# Loop swaps in an antibody Fv against a Nocardia MoaD/ThiS family protein

The binder covered a surface of mixed character on its target, a MoaD/ThiS family protein from Nocardia. Strands presented a tyrosine and several aliphatic side chains, while an adjoining acidic loop ran into a short helix.

Target sequence: MHTVILPAALRVHADGIPKVQCPGSTLDDVISHLTRQYPGIGSRIISADNTIRRFVNIYVDDEDVRSLNGMSTPLQEGATIIILSAVAGG

Starting Fv: VH: QVQLQQSGAELVKPGASVKLSCTPSGFDLLYLFLQWVKQRPEQGLEWIGRILAIRGSTKYDPKFQGKATITADTSSNTAYLQLSSLTSEDTAVYYCASARLGSPADRALAYWGQGTTVTVSS VL: DIEMTQSPSSLGVSVGEKVTMSCKSSQNYLKSKNPRNDLAWYQQKPGQSPKLLIYWASTRYSGVPDRFTGTGSGTDFTLTISSVKAEDLAVYYCQQGLSYPWTFGAGTKLELK

Modelled complex:
């Protein structure tokens, strides 16, 4: 189980909850689970080709996944995933 | 634009401790990599460590383990550097510096405070 | 720890001169899994805080004049000022962001002849 921290802009699609627990062995698994649980979130994070949208950043344990394996980034148990949007980041 | 306001100069005795503060204005500390840098003239810039307040995670240069403690208080939007067991080697200017979480420059230091001078003197 | 070696330690210049300074990393960036070349350059004028000039080895930070150019890869990185102005007289530091602890070079001081 991993903790997903949502930006303010996405919380409206997750019943206002700032943090969500999601299972998965990779970032792709976590985003898929998050999207099934909150259908409005997925299209705001990933493009149709399953890449992270240009103005979205995702950190796994303090590292931007673009410096790792992107959507294929492996997750250790109890990872923290931070999702950011440039619009919400001001 | 993030502005980092640091606390004022400190004149302290050997063996004492000091706690320096750094407050971002116009930006939430939760979304900064908030870092501390020491500068002595003959040694240039030394990275001490950083805190990411949204996760509560810290990293330190091993040389500062036991000397420096970095904390954050999200309710006051302020980060702190505590220096313990002060010696003359701790006399320096201490900068807080940061990058926004999610910035392209997140492994560089885009924003710098004005610096706090700590003088350790008997 | 990654050691960053800057040269020269100081450099005398005239206004309008092209200048080049070096930063060498003890670790080869080409052997890193990180594709971004996390190497930064800073300018520090007397009595002031450092200012970010360059990140990712070659990308100018917002508001930095185009006379400042960062180049390099692997272990060898260069900052070039194409035509020095009086306001460019400062100490210049490189910094690696490849691995913790982050480290700086000792600096290159740019002085007026």
């Amino acid at each position: 189980m991993h903790t997903v921290i949502l930006p303010a802009a996405l919380r409206v699609h997750a019943d206002g909850i700032p943090k969500v627990q999601c299972p998965g062995s990779t970032l792709d698994d976590v985003i898929s689970h998050l999207t099934r649980q909150y259908p409005g979130i997925g299209s705001r994070i990933i493009s149709a080709d399953n890449t992270i949208r240009r103005f979205v950043n995702i950190y796994v344990d303090d590292e931007d996944v673009r410096s790792l394996n992107g959507m294929s980034t492996p997750l250790q148990e109890g990872a923290t995933i931070i999702i950011l949007s440039a619009v919400a980041g001001g | 634009q993030v502005q980092l306001q640091q606390s004022g100069a400190e004149l302290v005795k050997p063996g004492a401790s000091v706690k320096l503060s750094c407050t971002p204005s116009g930006f939430d500390l939760l979304y900064l990599f908030l870092q501390w840098v020491k500068q002595r003239p003959e040694q240039g810039l030394e990275w001490i460590g950083r805190i990411l307040a949204i996760r509560g995670s810290t990293k330190y240069d091993p040389k500062f383990q036991g000397k420096a403690t970095i904390t954050a208080d999200t309710s006051s939007n302020t980060a702190y550097l505590q220096l313990s067991s002060l010696t003359s080697e701790d006399t320096a200017v201490y900068y807080c510096a940061s990058a926004r979480l999610g910035s392209p420059a997140d492994r560089a230091l885009a924003y710098w405070g004005q610096g706090t001078t700590v003088t350790v003197s008997s | 720890d990654i050691e960053m070696t800057q040269s020269p330690s100081s450099l005398g210049v005239s206004v309008g001169e092209k200048v080049t300074m070096s930063c060498k990393s003890s670790q080869n960036y080409l052997k890193s899994k990180n594709p971004r070349n996390d190497l930064a350059w800073y300018q520090q004028k007397p009595g002031q805080s450092p200012k970010l000039l360059i990140y990712w080895a070659s990308t100018r930070y917002s508001g930095v004049p185009d006379r400042f150019t960062g180049t390099g890869s692997g272990t060898d990185f260069t900052l070039t000022i194409s035509s020095v102005k009086a306001e460019d007289l400062a100490v210049y530091y490189c910094q690696q962001g490849l691995s913790y602890p982050w480290t700086f070079g000792a600096g290159t001081k740019l002085e007026l002849k």

Every structure and outcome here was computed, and none was measured. Numbering is sequential along each chain rather than by an antibody scheme. Binder residues carry VH or VL, and all others belong to the target. Each variant was built on the current lead, initially the starting Fv.

## Variant 1

Provided VH Arg55→Ser + VL Tyr29→Phe + VL Arg36→Tyr were present, the predicted hold loosened sharply. No reliable pose emerged. VH Arg55 in CDR-H2 had formed salt bridges with target Asp61 and Asp62, VL Arg36 in CDR-L1 had hydrogen-bonded to Ser67, and VL Tyr29 had made no steady contact.

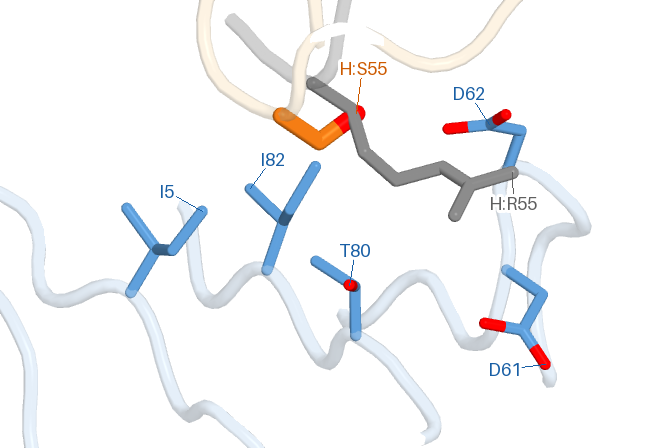
VH Arg55→Ser near target Asp61 and Asp62, with the old side chain gray, the new one orange and target residues blue. Dashes in these pictures mark polar contacts in a single prediction; the text follows the consensus of the predictions, so the two can differ.

## Variant 2

The affinity prediction for VH Ala105→Ser + VL Arg36→Tyr was a steep decline, with no dependable pose. VH Ala105 had lacked stable contacts, so suspicion fell on disturbing the hydrogen bond from VL Arg36 to target Ser67, although neither swap was isolated.

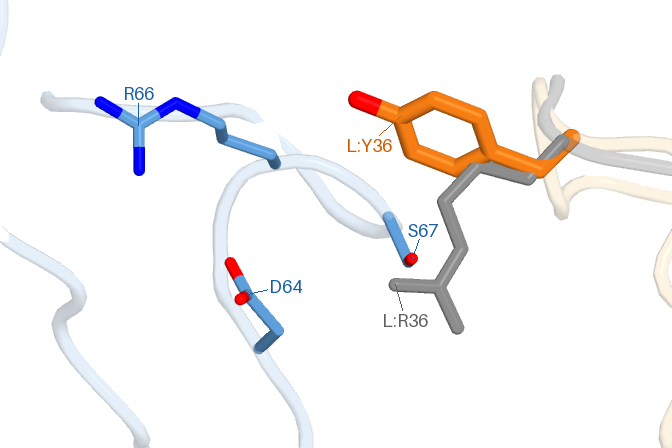
VL Arg36→Tyr, overlaid on the earlier pose, near target Asp64, Arg66 and Ser67.

## Variant 3

With VH Phe27→Tyr + VH Tyr31→Met + VL Arg36→Lys, the modelled grip was far looser, and the binder's placement uncertain. VH Tyr31 had rested against target Leu84, while VH Phe27 had no regular partner. Keeping a positive charge at VL 36 did not suffice in this combination.

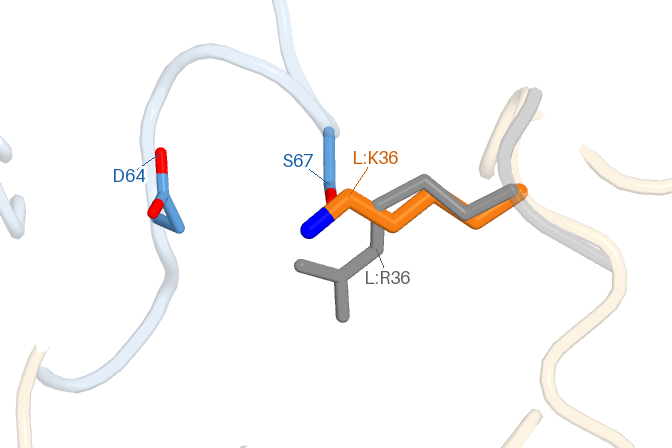
VL Arg36→Lys, overlaid on the earlier pose, near target Asp64 and Ser67.

## Variant 4

Once edited by VH Arg107→Ser + VL Lys33→Arg, the Fv was predicted to bind much less strongly. No trustworthy pose remained. VL Lys33 had only grazed target Ser67, making removal of the VH Arg107 salt bridge to Glu63 the likelier cause.

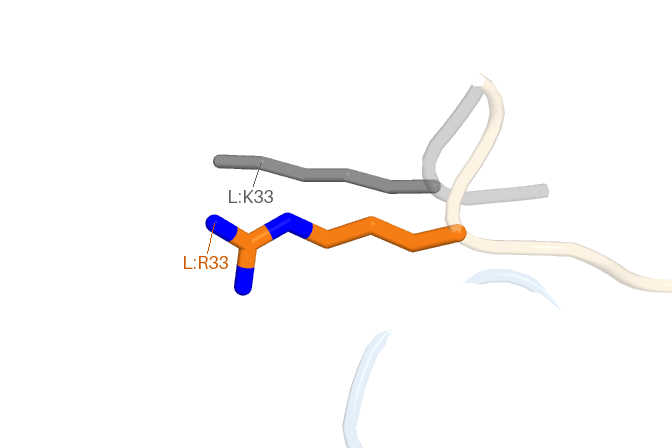
VL Lys33→Arg, overlaid on the earlier pose, with no target residue close enough to draw.

## Variant 5

Against the current lead, VH Phe27→His + VH Arg55→Lys + VH Ser103→Gly lowered computed affinity. The lysine still reached target Asp62 and Thr80 but lost Asp61, perhaps because its amine spans neighbouring carboxylates less readily than arginine's broad guanidinium. Contacts at the other swapped positions were unchanged.

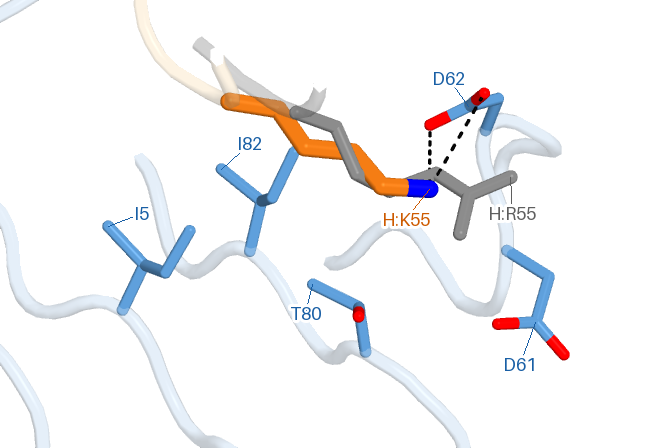
VH Arg55→Lys beside target Asp61, Asp62 and Thr80.

## Variant 6

With VH Ile54→Tyr + VH Asp106→Leu present, the expected hold weakened greatly, and no clear pose formed. VH Ile54 had nestled against target Ile5 and Ile82, where tyrosine may be too bulky. Leucine could not reproduce the side-chain hydrogen bond from VH Asp106 to Tyr59.

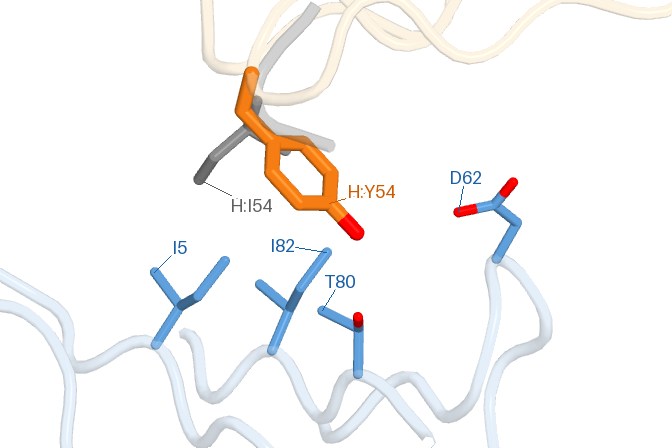
VH Ile54→Tyr, overlaid on the earlier pose, near target Ile5 and Ile82.

## Variant 7

Predicted affinity for VL Pro35→His + VL Arg36→His showed little departure from the current lead. VL His35 kept contact with target Ser67 and hydrogen-bonded to the Leu68 backbone, and VH Phe33 gained packing against Asp62. VL His36 lost the Ser67 hydrogen bond, possibly offsetting these gains. The starting Fv remained the lead.

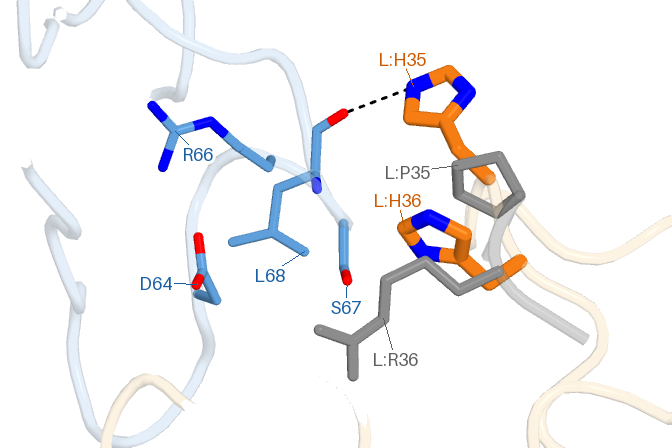
VL Pro35→His + VL Arg36→His beside target Ser67 and Leu68.

## Variant 8

The VL Lys33→Gly + VL Asn34→Lys variant had a tighter predicted grip and became the current lead. Both old residues had merely brushed target Ser67. VL Lys34 now formed a salt bridge with Glu63, while VH Arg107 lost its own and VL Arg36 lost its Ser67 hydrogen bond. Lysine may have been better placed for Glu63, though the glycine, without steady contacts, could have helped reshape the loop.

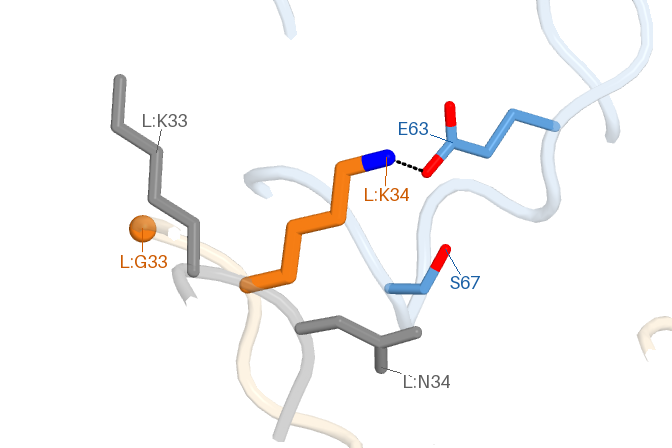
VL Lys33→Gly + VL Asn34→Lys near target Glu63 and Ser67.

## Variant 9

Given VH Ile54→Val + VH Arg55→Gln + VL Lys34→Gln, the Fv was expected to bind less strongly. The shorter valine kept target Ile82 but lost Ile5. The neutral glutamines gave up salt bridges to Asp61, Asp62 and Glu63, and VH Ser57 released Asp62. New hydrogen bonds, from VH Gln55 to the Asp61 backbone and VL Tyr100 to Asp62, apparently did not compensate.

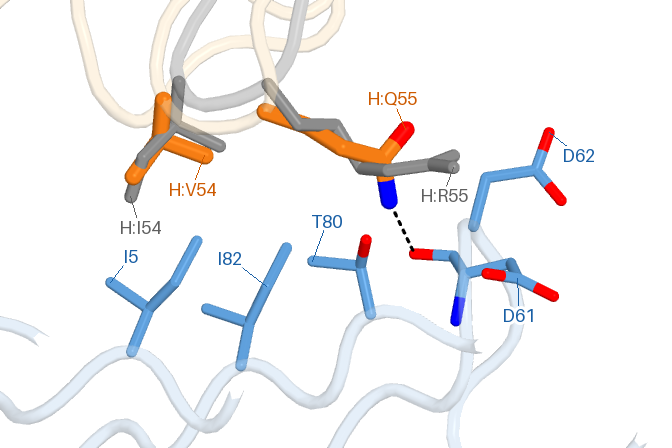
VH Ile54→Val + VH Arg55→Gln near target Ile5, Asp61, Asp62 and Ile82.

## Variant 10

Relative to the current lead, VH Arg55→Ser + VL Arg36→Tyr reduced modelled affinity. Serine only skimmed the target, forfeiting the Asp61 and Asp62 salt bridges and Thr80 packing. Tyrosine scarcely reached Ser67, against which VL Arg36 had rested.

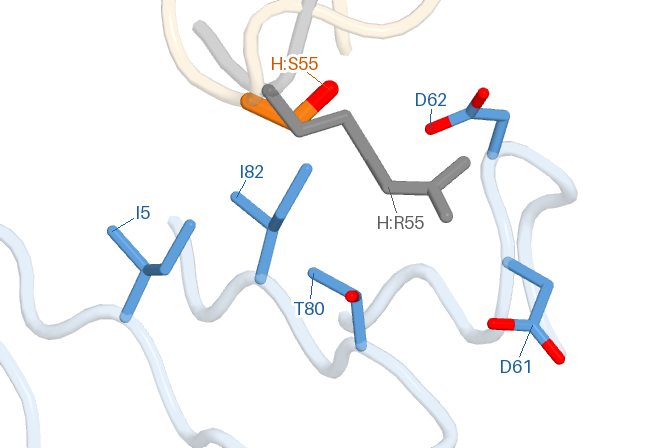
VH Arg55→Ser near target Asp61, Asp62 and Thr80.

## Variant 11

When VH Arg55→Tyr + VH Ser57→Glu were present, the computed hold loosened greatly. Tyrosine lay against target Ile5, Thr80 and Ile82 and hydrogen-bonded to Asp62, as VH Arg107 and VL Tyr100 now did too. However, the VH Arg55 salt bridges vanished, and glutamate replaced serine's hydrogen bond with a negative charge beside Asp62. Electrostatics probably outweighed the added contacts.

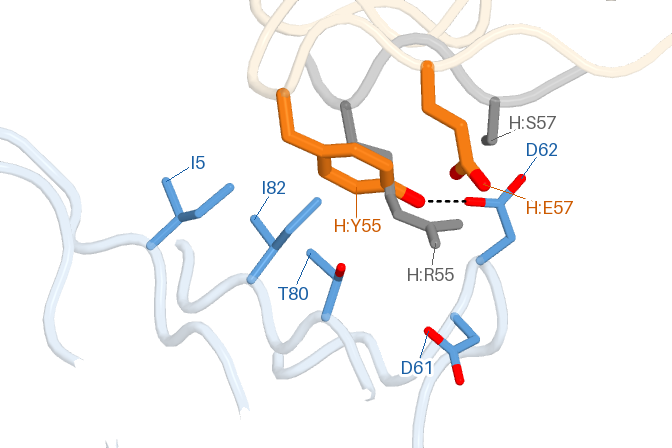
VH Arg55→Tyr + VH Ser57→Glu near target Ile5, Asp62, Thr80 and Ile82.

## Variant 12

The affinity prediction for VH Arg55→Ser + VH Ser57→His was an improvement, and both swaps were carried forward. Although the arginine's salt bridges were gone, both new residues hydrogen-bonded to target Asp62, and histidine packed against Asp62 and Thr80. Since the same serine featured in variants 1 and 10, its success here plausibly depended on histidine taking over arginine's packing.

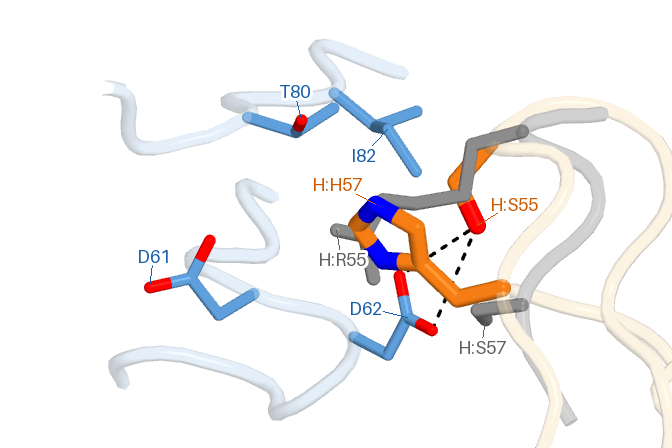
VH Arg55→Ser + VH Ser57→His beside target Asp62 and Thr80.

## Variant 13

With VH Ile54→Leu + VL Tyr61→Glu, the modelled grip was essentially no tighter or looser, and neither swap was kept. Leucine covered target Ile5 and Ile82 as isoleucine had. VL position 61 had no steady target contact before or after.

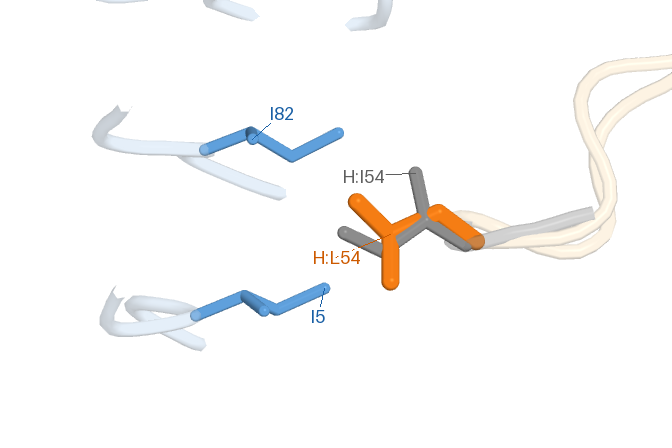
VH Ile54→Leu beside target Ile5 and Ile82.

## Variant 14

After VH Ser55→Arg + VH Asp106→Leu + VH Arg107→Gly, the Fv was predicted to bind far less strongly and could not be placed reliably. The old residues had, respectively, hydrogen-bonded to target Asp62, hydrogen-bonded to Tyr59 and grazed Glu63. Together with variant 6, this suggested that VH Asp106 was useful despite lying near the like-charged Asp64.

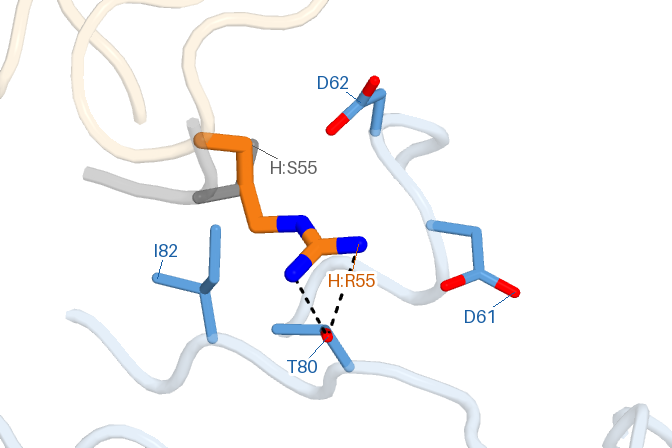
VH Ser55→Arg near target Asp61, Asp62 and Thr80.

## Variant 15

With the current lead as baseline, VH Arg50→Leu + VH Leu101→Phe lowered predicted affinity steeply. Phenylalanine preserved packing against target Tyr59 and Leu84, whereas VH Leu50 lost the Asp62 salt bridge and VH Ser55 its hydrogen bond. Those losses seemed the likelier cause, even though VH Lys59 and VL Tyr100 picked up contacts with Asp62.

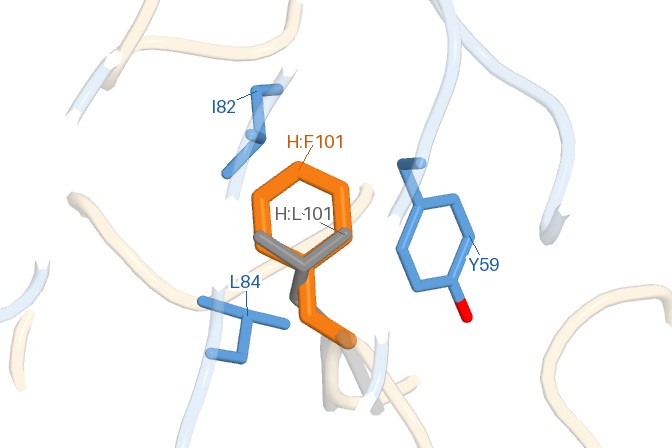
VH Leu101→Phe beside target Tyr59, Ile82 and Leu84.

## Variant 16

With VH Phe33→Val + VH Leu52→Tyr in place, the expected hold slackened severely, leaving no credible pose. Both old residues had pressed against target Asp62, and VH Phe33 also against Tyr59. Shrinking one while enlarging the other may have spoiled the fit.

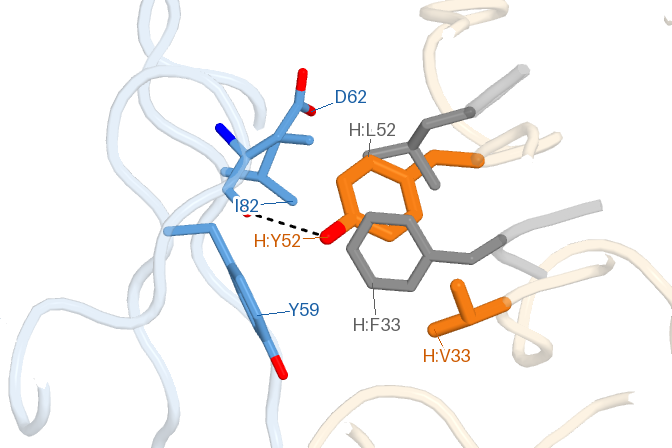
VH Phe33→Val + VH Leu52→Tyr near target Tyr59, Asp62 and Ile82.

## Variant 17

The VH Ile54→Leu + VH Thr58→Ile + VL Pro35→Leu variant had a tighter computed grip and became the current lead. VL Leu35 retained packing against target Ser67 and added a backbone-to-backbone hydrogen bond with it. Unlike proline, leucine has a backbone NH to donate, a plausible but unisolated explanation. VH Leu54 kept Ile5 and Ile82, and VH position 58 still lacked steady contacts.

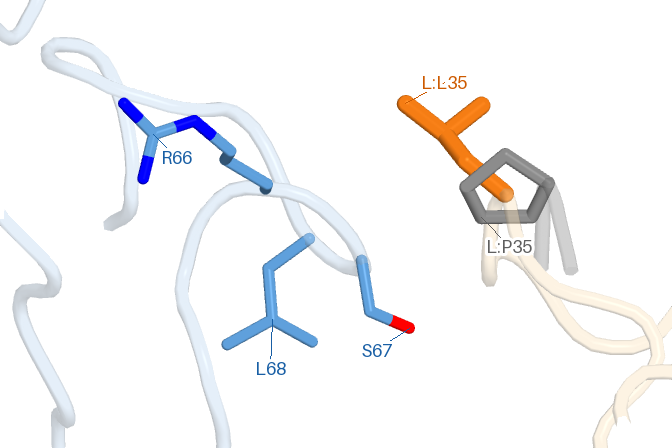
VL Pro35→Leu beside target Arg66, Ser67 and Leu68.

## Variant 18

Edited by VH Ser55→Glu + VH Ser103→Leu + VL Lys34→Tyr, the Fv was expected to bind much less strongly, and its pose was unresolved. Glutamate may have repelled target Asp62, serine's former partner, while tyrosine could not maintain the Glu63 salt bridge. VH Ser103 had only lightly touched Tyr59.

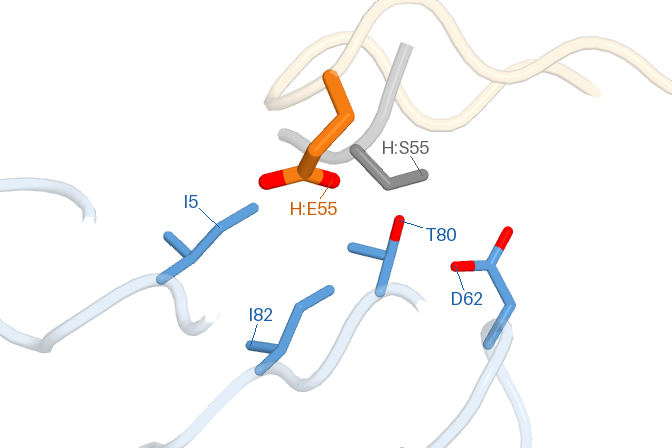
VH Ser55→Glu, overlaid on the earlier pose, near target Asp62 and Thr80.

## The final design and what this target wants

Variant 17 was the best overall, with far better predicted binding than the start. It carried VH Ile54→Leu + VH Arg55→Ser + VH Ser57→His + VH Thr58→Ile + VL Lys33→Gly + VL Asn34→Lys + VL Pro35→Leu.

Final Fv: VH: QVQLQQSGAELVKPGASVKLSCTPSGFDLLYLFLQWVKQRPEQGLEWIGRILALSGHIKYDPKFQGKATITADTSSNTAYLQLSSLTSEDTAVYYCASARLGSPADRALAYWGQGTTVTVSS VL: DIEMTQSPSSLGVSVGEKVTMSCKSSQNYLKSGKLRNDLAWYQQKPGQSPKLLIYWASTRYSGVPDRFTGTGSGTDFTLTISSVKAEDLAVYYCQQGLSYPWTFGAGTKLELK

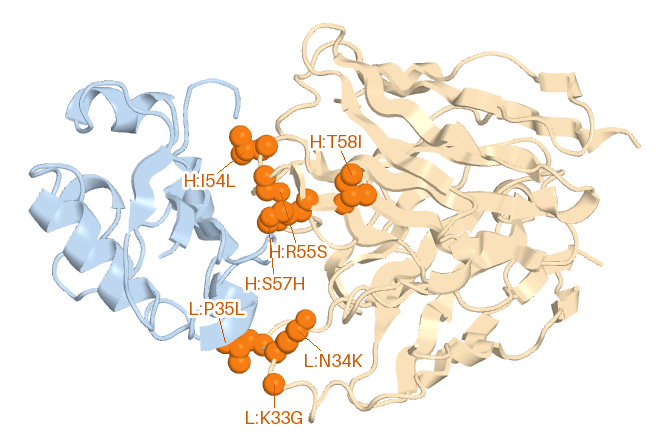
The final complex, with the target pale blue, the binder pale orange and side chains that differ from the start as orange spheres.

On the acidic loop, the predictions favored surrounding target Asp62 with a positive charge (VH Arg50), hydrogen-bond partners (VH Ser55 together with VH His57) and close packing (VH Leu52), while pairing Glu63 with VL Lys34.

On the strands, they favored leucine or isoleucine at VH 54 against Ile5 and Ile82, and hydrophobic VH Leu101 across Tyr59, Ile82 and Leu84. Target Tyr59 also met the ring of VH Phe33 and hydrogen-bonded with VH Asp106 and the VH Gly102 backbone. At the helix, the preferred design engaged Ser67 through the VL Leu35 backbone, with VL Arg36 alongside.

The predictions disfavored acidic residues at VH 55 or 57, uncompensated loss of salt bridges, leucine at VH 106, and large size changes at VH 33, 52 or 54. Because every variant combined swaps, these preferences at individual positions remain inferences.